# Design review of a minibinder against a Phyllobacteriaceae head-tail connector protein

This site on the head-tail connector protein from Phyllobacteriaceae poses a problem of mixed chemistry. Its helices present alanines, leucines, a valine and a tryptophan beside a serine and charged side chains, and a neighboring loop offers backbone polar groups. A binder has to cover the nonpolar surface while satisfying the polar groups it shields from water.

Target sequence: MAEPVTLADLKLFARIDDDAEDALITALGVSAREFIEQATGHTFDETAPERAKLAIKGLTAHWFENRTPLGTIPENGPPLPMHVRSIIHQLTDWTKLGEPEPTP

Starting design, a 76-residue minibinder: PSVELMRRILRRVARRFGVHFSPQFLAFMVAFYIKDPDLTGDELIRKMQANFYELPASDETIKRIYDEFKREVLAQ

The two are predicted to dock like this:
């Protein structure tokens, strides 16, 4: 199964134009995909929704640029950017509930 | 072995030692190993300390996890 966001797209999003950090960016991209999958309850491949790809790119770039703040939280990990949190909420709500439906 | 496989191995080994590595921490450890497979445990700790204000376990525990991780990766 192919990663939903390629290394090239991760680098383009983060505005990285050399190869010095390719191993790190790749590993962060895999970590970001897994994190978003666990948070939303979905699995993602190259056909992932564009909003899922955006969350993966944003989280990868965030972790690349912002080395861990003081006190890594074991259960939560580093703080999430607001836009990434918003996307996780959007993806979780509609896929967990399917289409909007009345609560009984 | 793929990055995804190495991350799974590292997470599994860490759990055997009762340690939870955040996704960012996992990625940094795997990336440092990929970039330099001969990286020693002491060198790894220095690199992690240069990037993280706090580590999720003692230096000795992290080094034991790293050594076991390397053994399992090489066994692939």

All structures and binding effects described here are model predictions, not experimental findings.

At the start, the binder's first helix lies against target Val30, Ser31, Arg33 and Glu34, and its second helix runs from target Trp63 to Ala23. Mutations are always in the binder, and each mutant is built on and compared with the working design, the best one so far.

Mutant 1. Glu4Leu + Gln24Leu replaces two polar residues. Glu4, in the first helix, touches target Val30 and forms a salt bridge with Arg33, close to the like-charged target Glu3. Gln24, in the second helix, rests on target Trp63 and hydrogen-bonds to the backbone of Trp63 and Asn66. The pair is expected to weaken the complex. Leu4 makes only marginal contact, while Leu24 meets target Trp63 and Ile73 in a shifted pose. Leucine cannot make glutamine's hydrogen bonds, and new ones between binder Ser22 and target Glu75 apparently do not compensate.

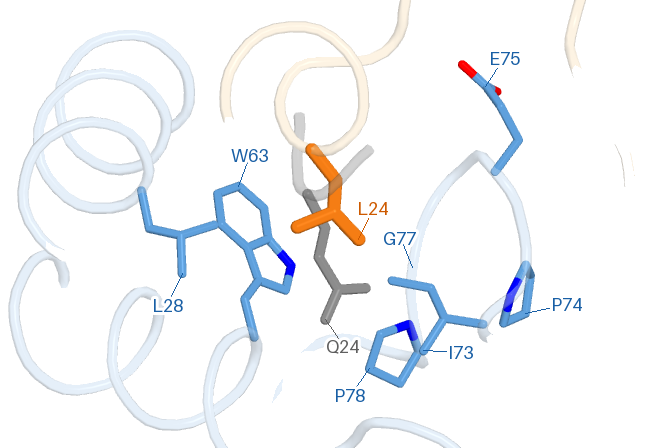
Gln24Leu is shown with the old side chain gray, the new one orange, and target residues including Trp63, Ile73 and Glu75 blue. Here and below, any dashes link polar atoms that lie close in one sampled model; only those that persist from model to model count as bonds in the text.

Mutant 2. Ser22Tyr + Phe28Met changes a loop serine that grazes target Thr72 and a second-helix phenylalanine that lies against target Leu24, Leu28 and Arg67. Given these mutations, the mutant is expected to fall far short of the working design in binding. It has no reliable predicted placement. Losing a rigid aromatic surface and crowding the loop are both plausible causes.

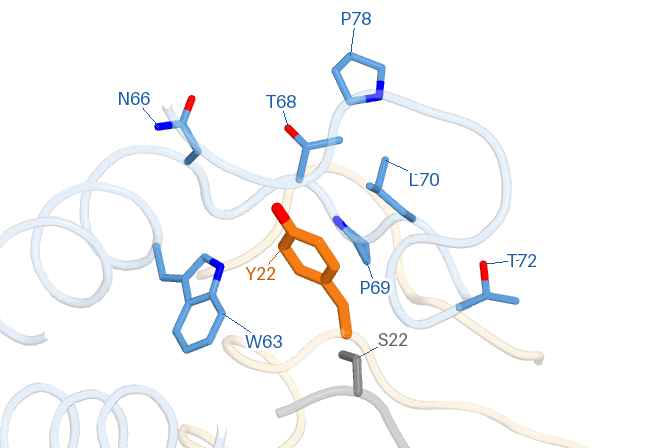
Ser22Tyr is shown near target Trp63, Asn66, Pro69 and Thr72.

Mutant 3. Arg7Lys + Asn51Gly alters the first and third helices. Arg7 contacts target Val30, hydrogen-bonds to Ser31 and forms a salt bridge with Glu34, whereas binder Asn51 only brushes target Arg67. This form is predicted to perform worse than the working design, and its pose is uncertain. Lysine keeps the charge but may not engage the same neighbors, and glycine may destabilize the third helix.

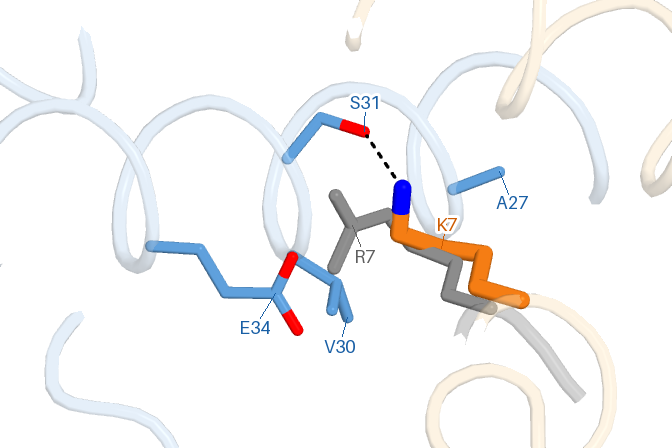
Arg7Lys is shown with target Ala27, Val30, Ser31 and Glu34.

Mutant 4. Asn51Val + Glu54Tyr changes two peripheral residues: Asn51 skims target Arg67, and Glu54, in the following loop, skims target Gly71 and Thr72. The pair is expected to weaken the complex greatly. No dependable pose emerges, and the slight original contacts do not explain so large a loss. Valine's poor fit to helical geometry could contribute.

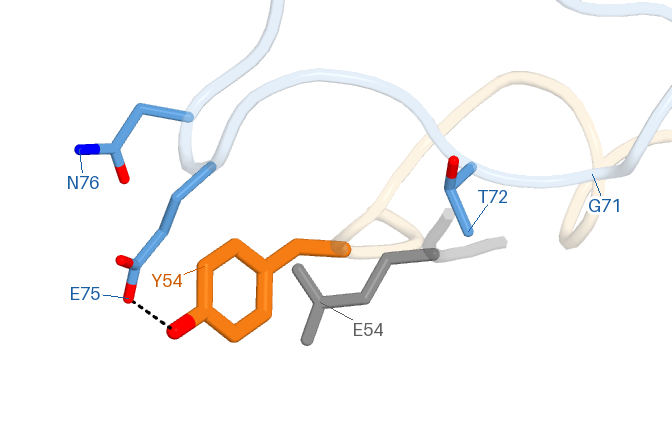
Glu54Tyr is shown beside target Gly71, Thr72, Glu75 and Asn76.

Mutant 5. Ala31Thr + Tyr53Trp enlarges second-helix Ala31, which sits against target Ala23 and Leu24, and loop residue Tyr53, which rests on target Pro69. The mutant is expected to bind far less well than the working design. Its position on the target is unresolved. Threonine's branched, polar side chain may not fit where the helices approach closely, though the tryptophan could also be responsible.

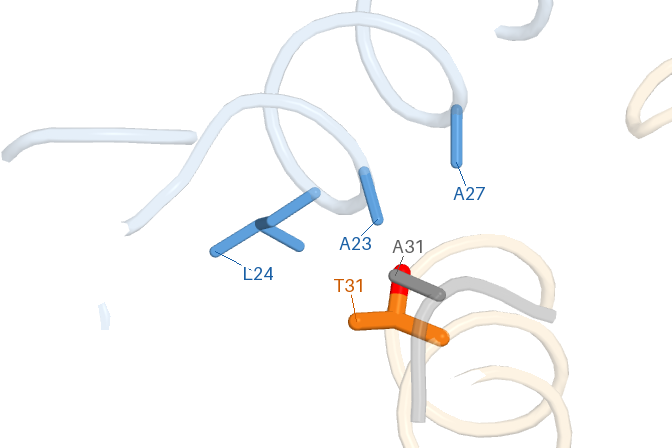
Ala31Thr is shown facing target Ala23, Leu24 and Ala27.

Mutant 6. Glu4Ala + Ile34Met removes the glutamate beside target Glu3, Val30 and Arg33, and replaces a second-helix isoleucine that touches target Ala23. This form is predicted to perform on a par with the working design, which stays unchanged. Ala4 scarcely reaches the target, Met34 keeps the contact with target Ala23, and binder Arg7 gains packing against target Glu34. Losing an attraction and a repulsion together at position 4 may roughly cancel.

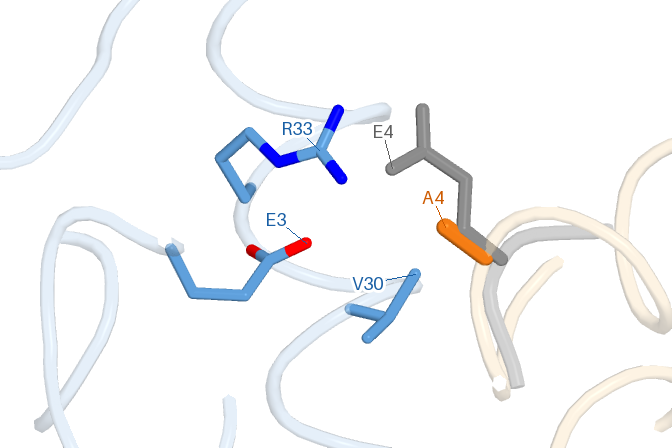
Glu4Ala is shown with target Glu3, Val30 and Arg33.

Mutant 7. Arg7Lys + Ala31Lys replaces the arginine that engages target Val30, Ser31 and Glu34, and the alanine against target Ala23 and Leu24. The pair is expected to weaken the complex severely, and the binder cannot be placed with confidence. The loss exceeds that of mutant 3, which shares Arg7Lys, suggesting that a long, charged side chain suits the nonpolar contact at position 31 poorly.

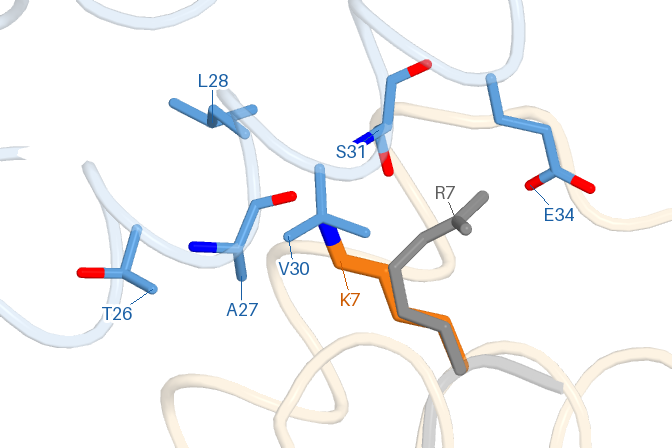
Arg7Lys is shown near target Val30, Ser31 and Glu34, with the mutant laid onto the working design's pose.

Mutant 8. Gln24Val + Ala27Tyr changes the glutamine bonded to the backbone of target Trp63 and Asn66, and the binder alanine a turn away that lies against target Ala27 and Leu28. The mutant is expected to fall far below the working design in binding. With no trustworthy pose, the reasons are inferred: valine has no side-chain hydrogen bonds to offer, and tyrosine probably lacks room between the helices.

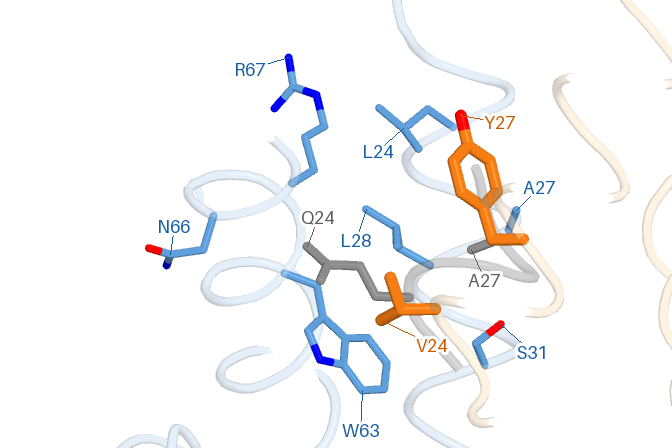
Gln24Val + Ala27Tyr is shown with target Ala27, Leu28, Trp63 and Asn66.

Mutant 9. Gln24His + Glu54Leu replaces the same partner of target Trp63 and Asn66, along with the glutamate at the fringe of target Gly71 and Thr72. This form is predicted to perform worse than the working design, and its binding geometry is unclear. Histidine can form hydrogen bonds, but its ring may not reproduce the reach of glutamine's amide. Leucine, valine and histidine at position 24 all accompany losses, though always alongside another mutation.

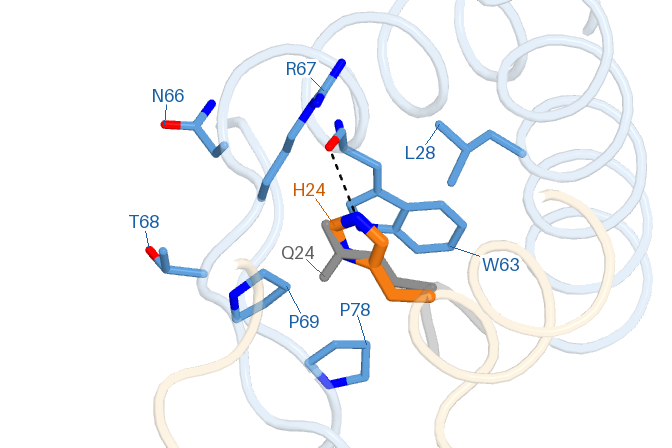
Gln24His is shown among target Trp63, Asn66, Arg67 and Thr68.

Mutant 10. Glu4Ala + Arg11Glu changes two salt-bridging residues of the first helix: Glu4 pairs with target Arg33, and Arg11 with target Glu34. The mutations are expected to strengthen the complex, and both enter the working design. Ala4 makes only glancing contacts and Glu11 has no persistent one, while binder Arg7 shifts its packing from target Val30 to Glu34. Comparison with mutant 6 hints at Arg11Glu without isolating it. The contacts do not readily explain the gain, but both original bridges appear dispensable.

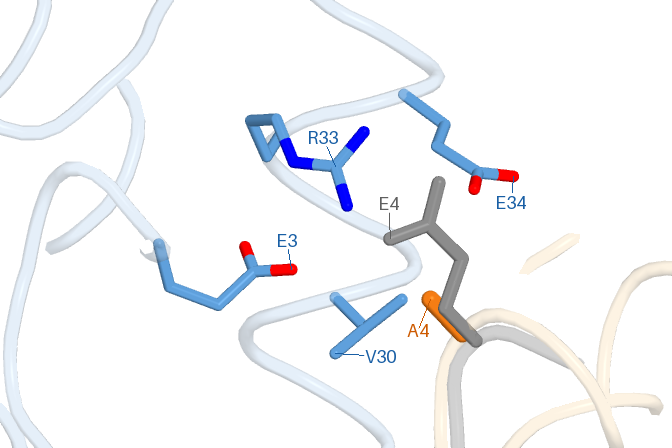
Glu4Ala is shown with target Glu3, Val30, Arg33 and Glu34.

Mutant 11. Phe25Gln + Phe52Trp changes a second-helix and a loop phenylalanine, both of which touch target Leu70 in the working design. The mutant is expected to fall short of that design in binding. Neither new residue holds a contact, the pose moves, and binder Gln24 loses its hydrogen bonds to target Thr68. The phenylalanines may help seat the binder against this target loop.

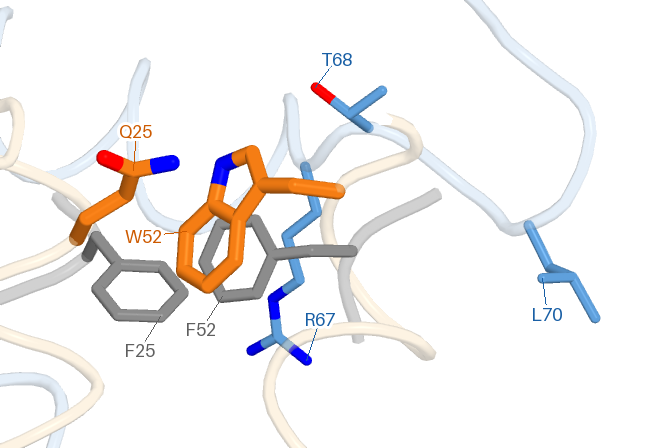
Phe25Gln + Phe52Trp is shown near target Arg67, Thr68 and Leu70.

Mutant 12. Lys35Glu + Tyr53Arg replaces a second-helix lysine that hydrogen-bonds to the backbone of target Ala20, and a loop tyrosine that now has no stable target contact. This form is predicted to outperform the working design, and both mutations are carried forward. Glu35 lies against target Ala23, and Arg53 against target Pro69. Neither forms a salt bridge with the target, so added packing at the edges may be the benefit, although their contributions cannot be separated.

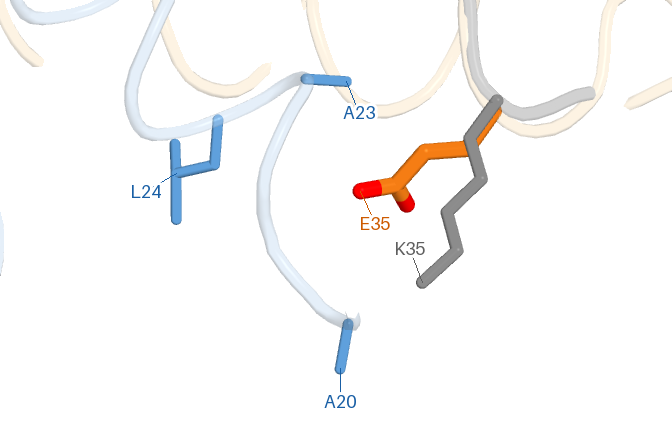
Lys35Glu is shown beside target Ala20, Ala23 and Leu24.

Mutant 13. Glu43Arg + Asn51Arg adds positive charge to the third helix, where Glu43 has no lasting target contact and Asn51 just reaches target Arg67. The pair is expected to weaken the complex. Arg43 stays out of the interface, while Arg51 comes close to target Arg67. Repulsion between these arginines is a likely cost, though an indirect effect of the charge reversal at position 43 remains possible.

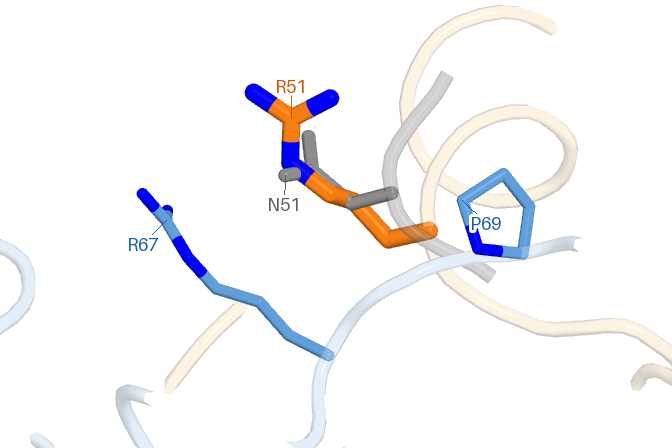
Asn51Arg is shown with target Arg67 and Pro69.

Mutant 14. Phe28Trp + Asn51Arg enlarges the ring now resting on target Leu24 and Arg67, and replaces the asparagine at the edge of that same arginine. The mutant is expected to trail the working design by a wide margin in binding. Trp28 keeps both partners and Arg51 makes a backbone-to-backbone hydrogen bond with target Ile73, but the pose shifts and binder Gln24 loses its bonds to target Trp63 and Asn66. The larger ring may push the second helix out of place.

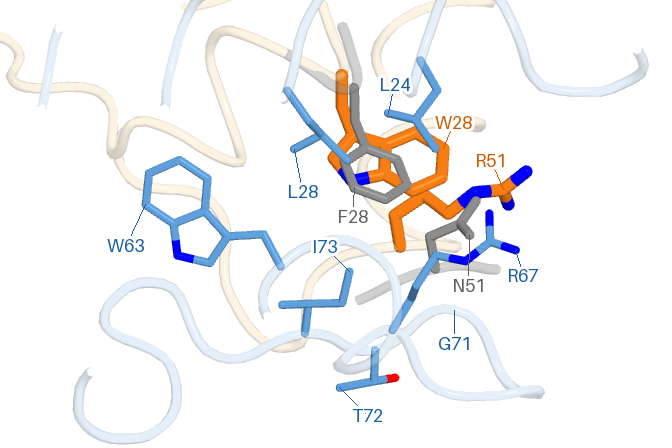
Phe28Trp + Asn51Arg is shown with target Leu24, Trp63, Arg67 and Ile73.

Mutant 15. Phe28Val + Glu54Asp shortens the residue against target Leu24 and Arg67, and the glutamate now brushing target Pro69 and Leu70. This form is predicted to perform far worse than the working design. Val28 retains target Leu24 but loses Arg67, Asp54 remains peripheral, and binder Phe52 gains contact with target Pro69. Valine is probably too short to span the target's helix and loop.

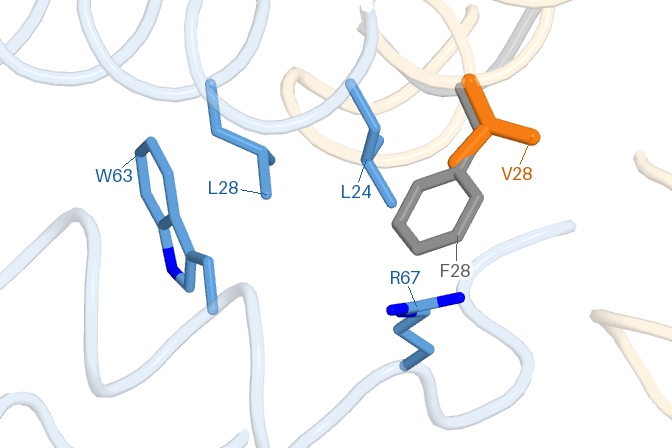
Phe28Val is shown with target Leu24, Leu28, Trp63 and Arg67.

Mutant 16. Arg7Tyr + Glu54Phe replaces the arginine bonded to target Ser31 and Glu34, and the glutamate near target Pro69 and Leu70. The pair is expected to leave the complex about as stable as before, and is not adopted. Tyr7 keeps a hydrogen bond to target Ser31 and covers Val30, Ser31 and Glu34. Binder Phe54 finds no consistent partner, and binder Arg8 approaches the like-charged target Arg33. Tyrosine's packing may offset the lost salt bridge.

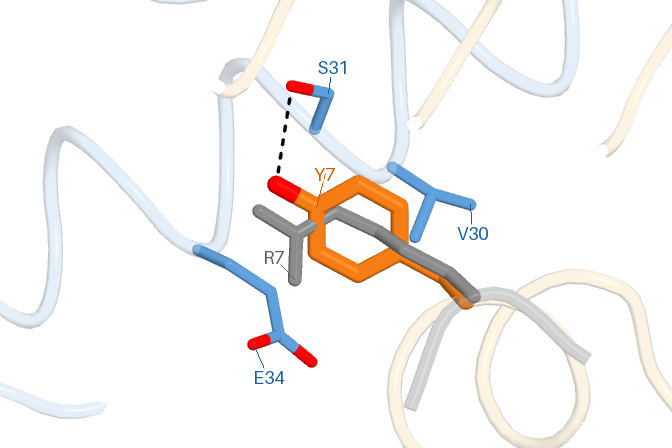
Arg7Tyr is shown against target Val30, Ser31 and Glu34.

Mutant 17. Phe28Tyr + Phe52Thr adds a hydroxyl to the ring on target Leu24 and Arg67, and replaces a loop phenylalanine now only grazing target Arg67 and Thr68. The mutant is expected to bind less well than the working design. Tyr28 keeps its partners and hydrogen-bonds to target Arg67, and binder Tyr28, Thr52 and Phe25 all meet target Leu70. These added contacts do not explain the loss. Desolvating the hydroxyl or removing the support of Phe52 may outweigh them.

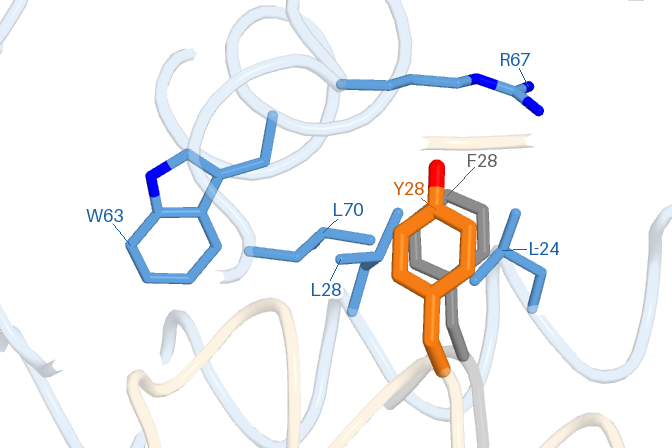
Phe28Tyr is shown with target Leu24, Leu28, Arg67 and Leu70.

The best design overall is mutant 12, which carries Glu4Ala + Arg11Glu + Lys35Glu + Tyr53Arg. It is predicted to bind far better than the starting design, and its interface is modelled with confidence.

Final sequence: PSVALMRRILERVARRFGVHFSPQFLAFMVAFYIEDPDLTGDELIRKMQANFRELPASDETIKRIYDEFKREVLAQ

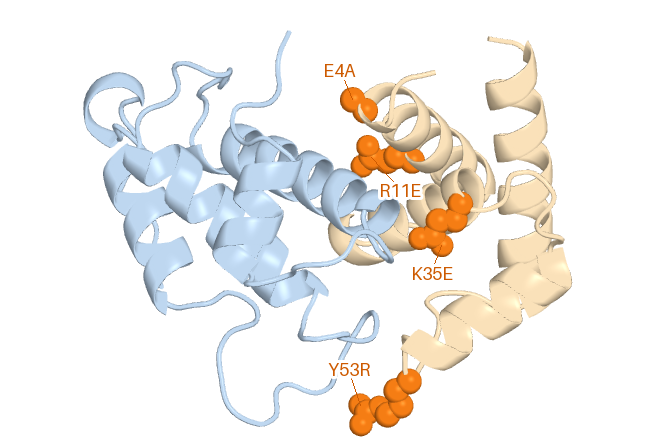
The final complex is shown with the target pale blue, the binder pale orange, and side chains that differ from the start as orange spheres.

For this target, the predictions favor a closely fitted second helix. Binder Ala27 and Ala31 supply small nonpolar side chains against target Ala23, Leu24, Ala27 and Leu28. Binder Pro23 and Gln24 rest on target Trp63, with the glutamine amide bonding to the target backbone. Binder Phe28 spans target Leu24 and Arg67, and mutants carrying methionine, tryptophan, valine or tyrosine there all fare worse. Because the mutations come in pairs, these individual preferences remain inferences.

On the first helix, the predictions favor Val3 against target Ala27 and Val30, and a residue at position 7 that both packs and hydrogen-bonds to target Ser31, as arginine and tyrosine do. Binder Arg7 and Arg8 pair with target Glu34 in the final design, while positions 4 and 11 need no salt bridge to the target. At the edges, the favored design places Ile34 and Glu35 on target Ala23, and Arg53 on target Pro69. The predictions argue against bulk at binder positions 27 and 31, replacing Gln24 or Phe28, and placing positive charge beside target Arg67.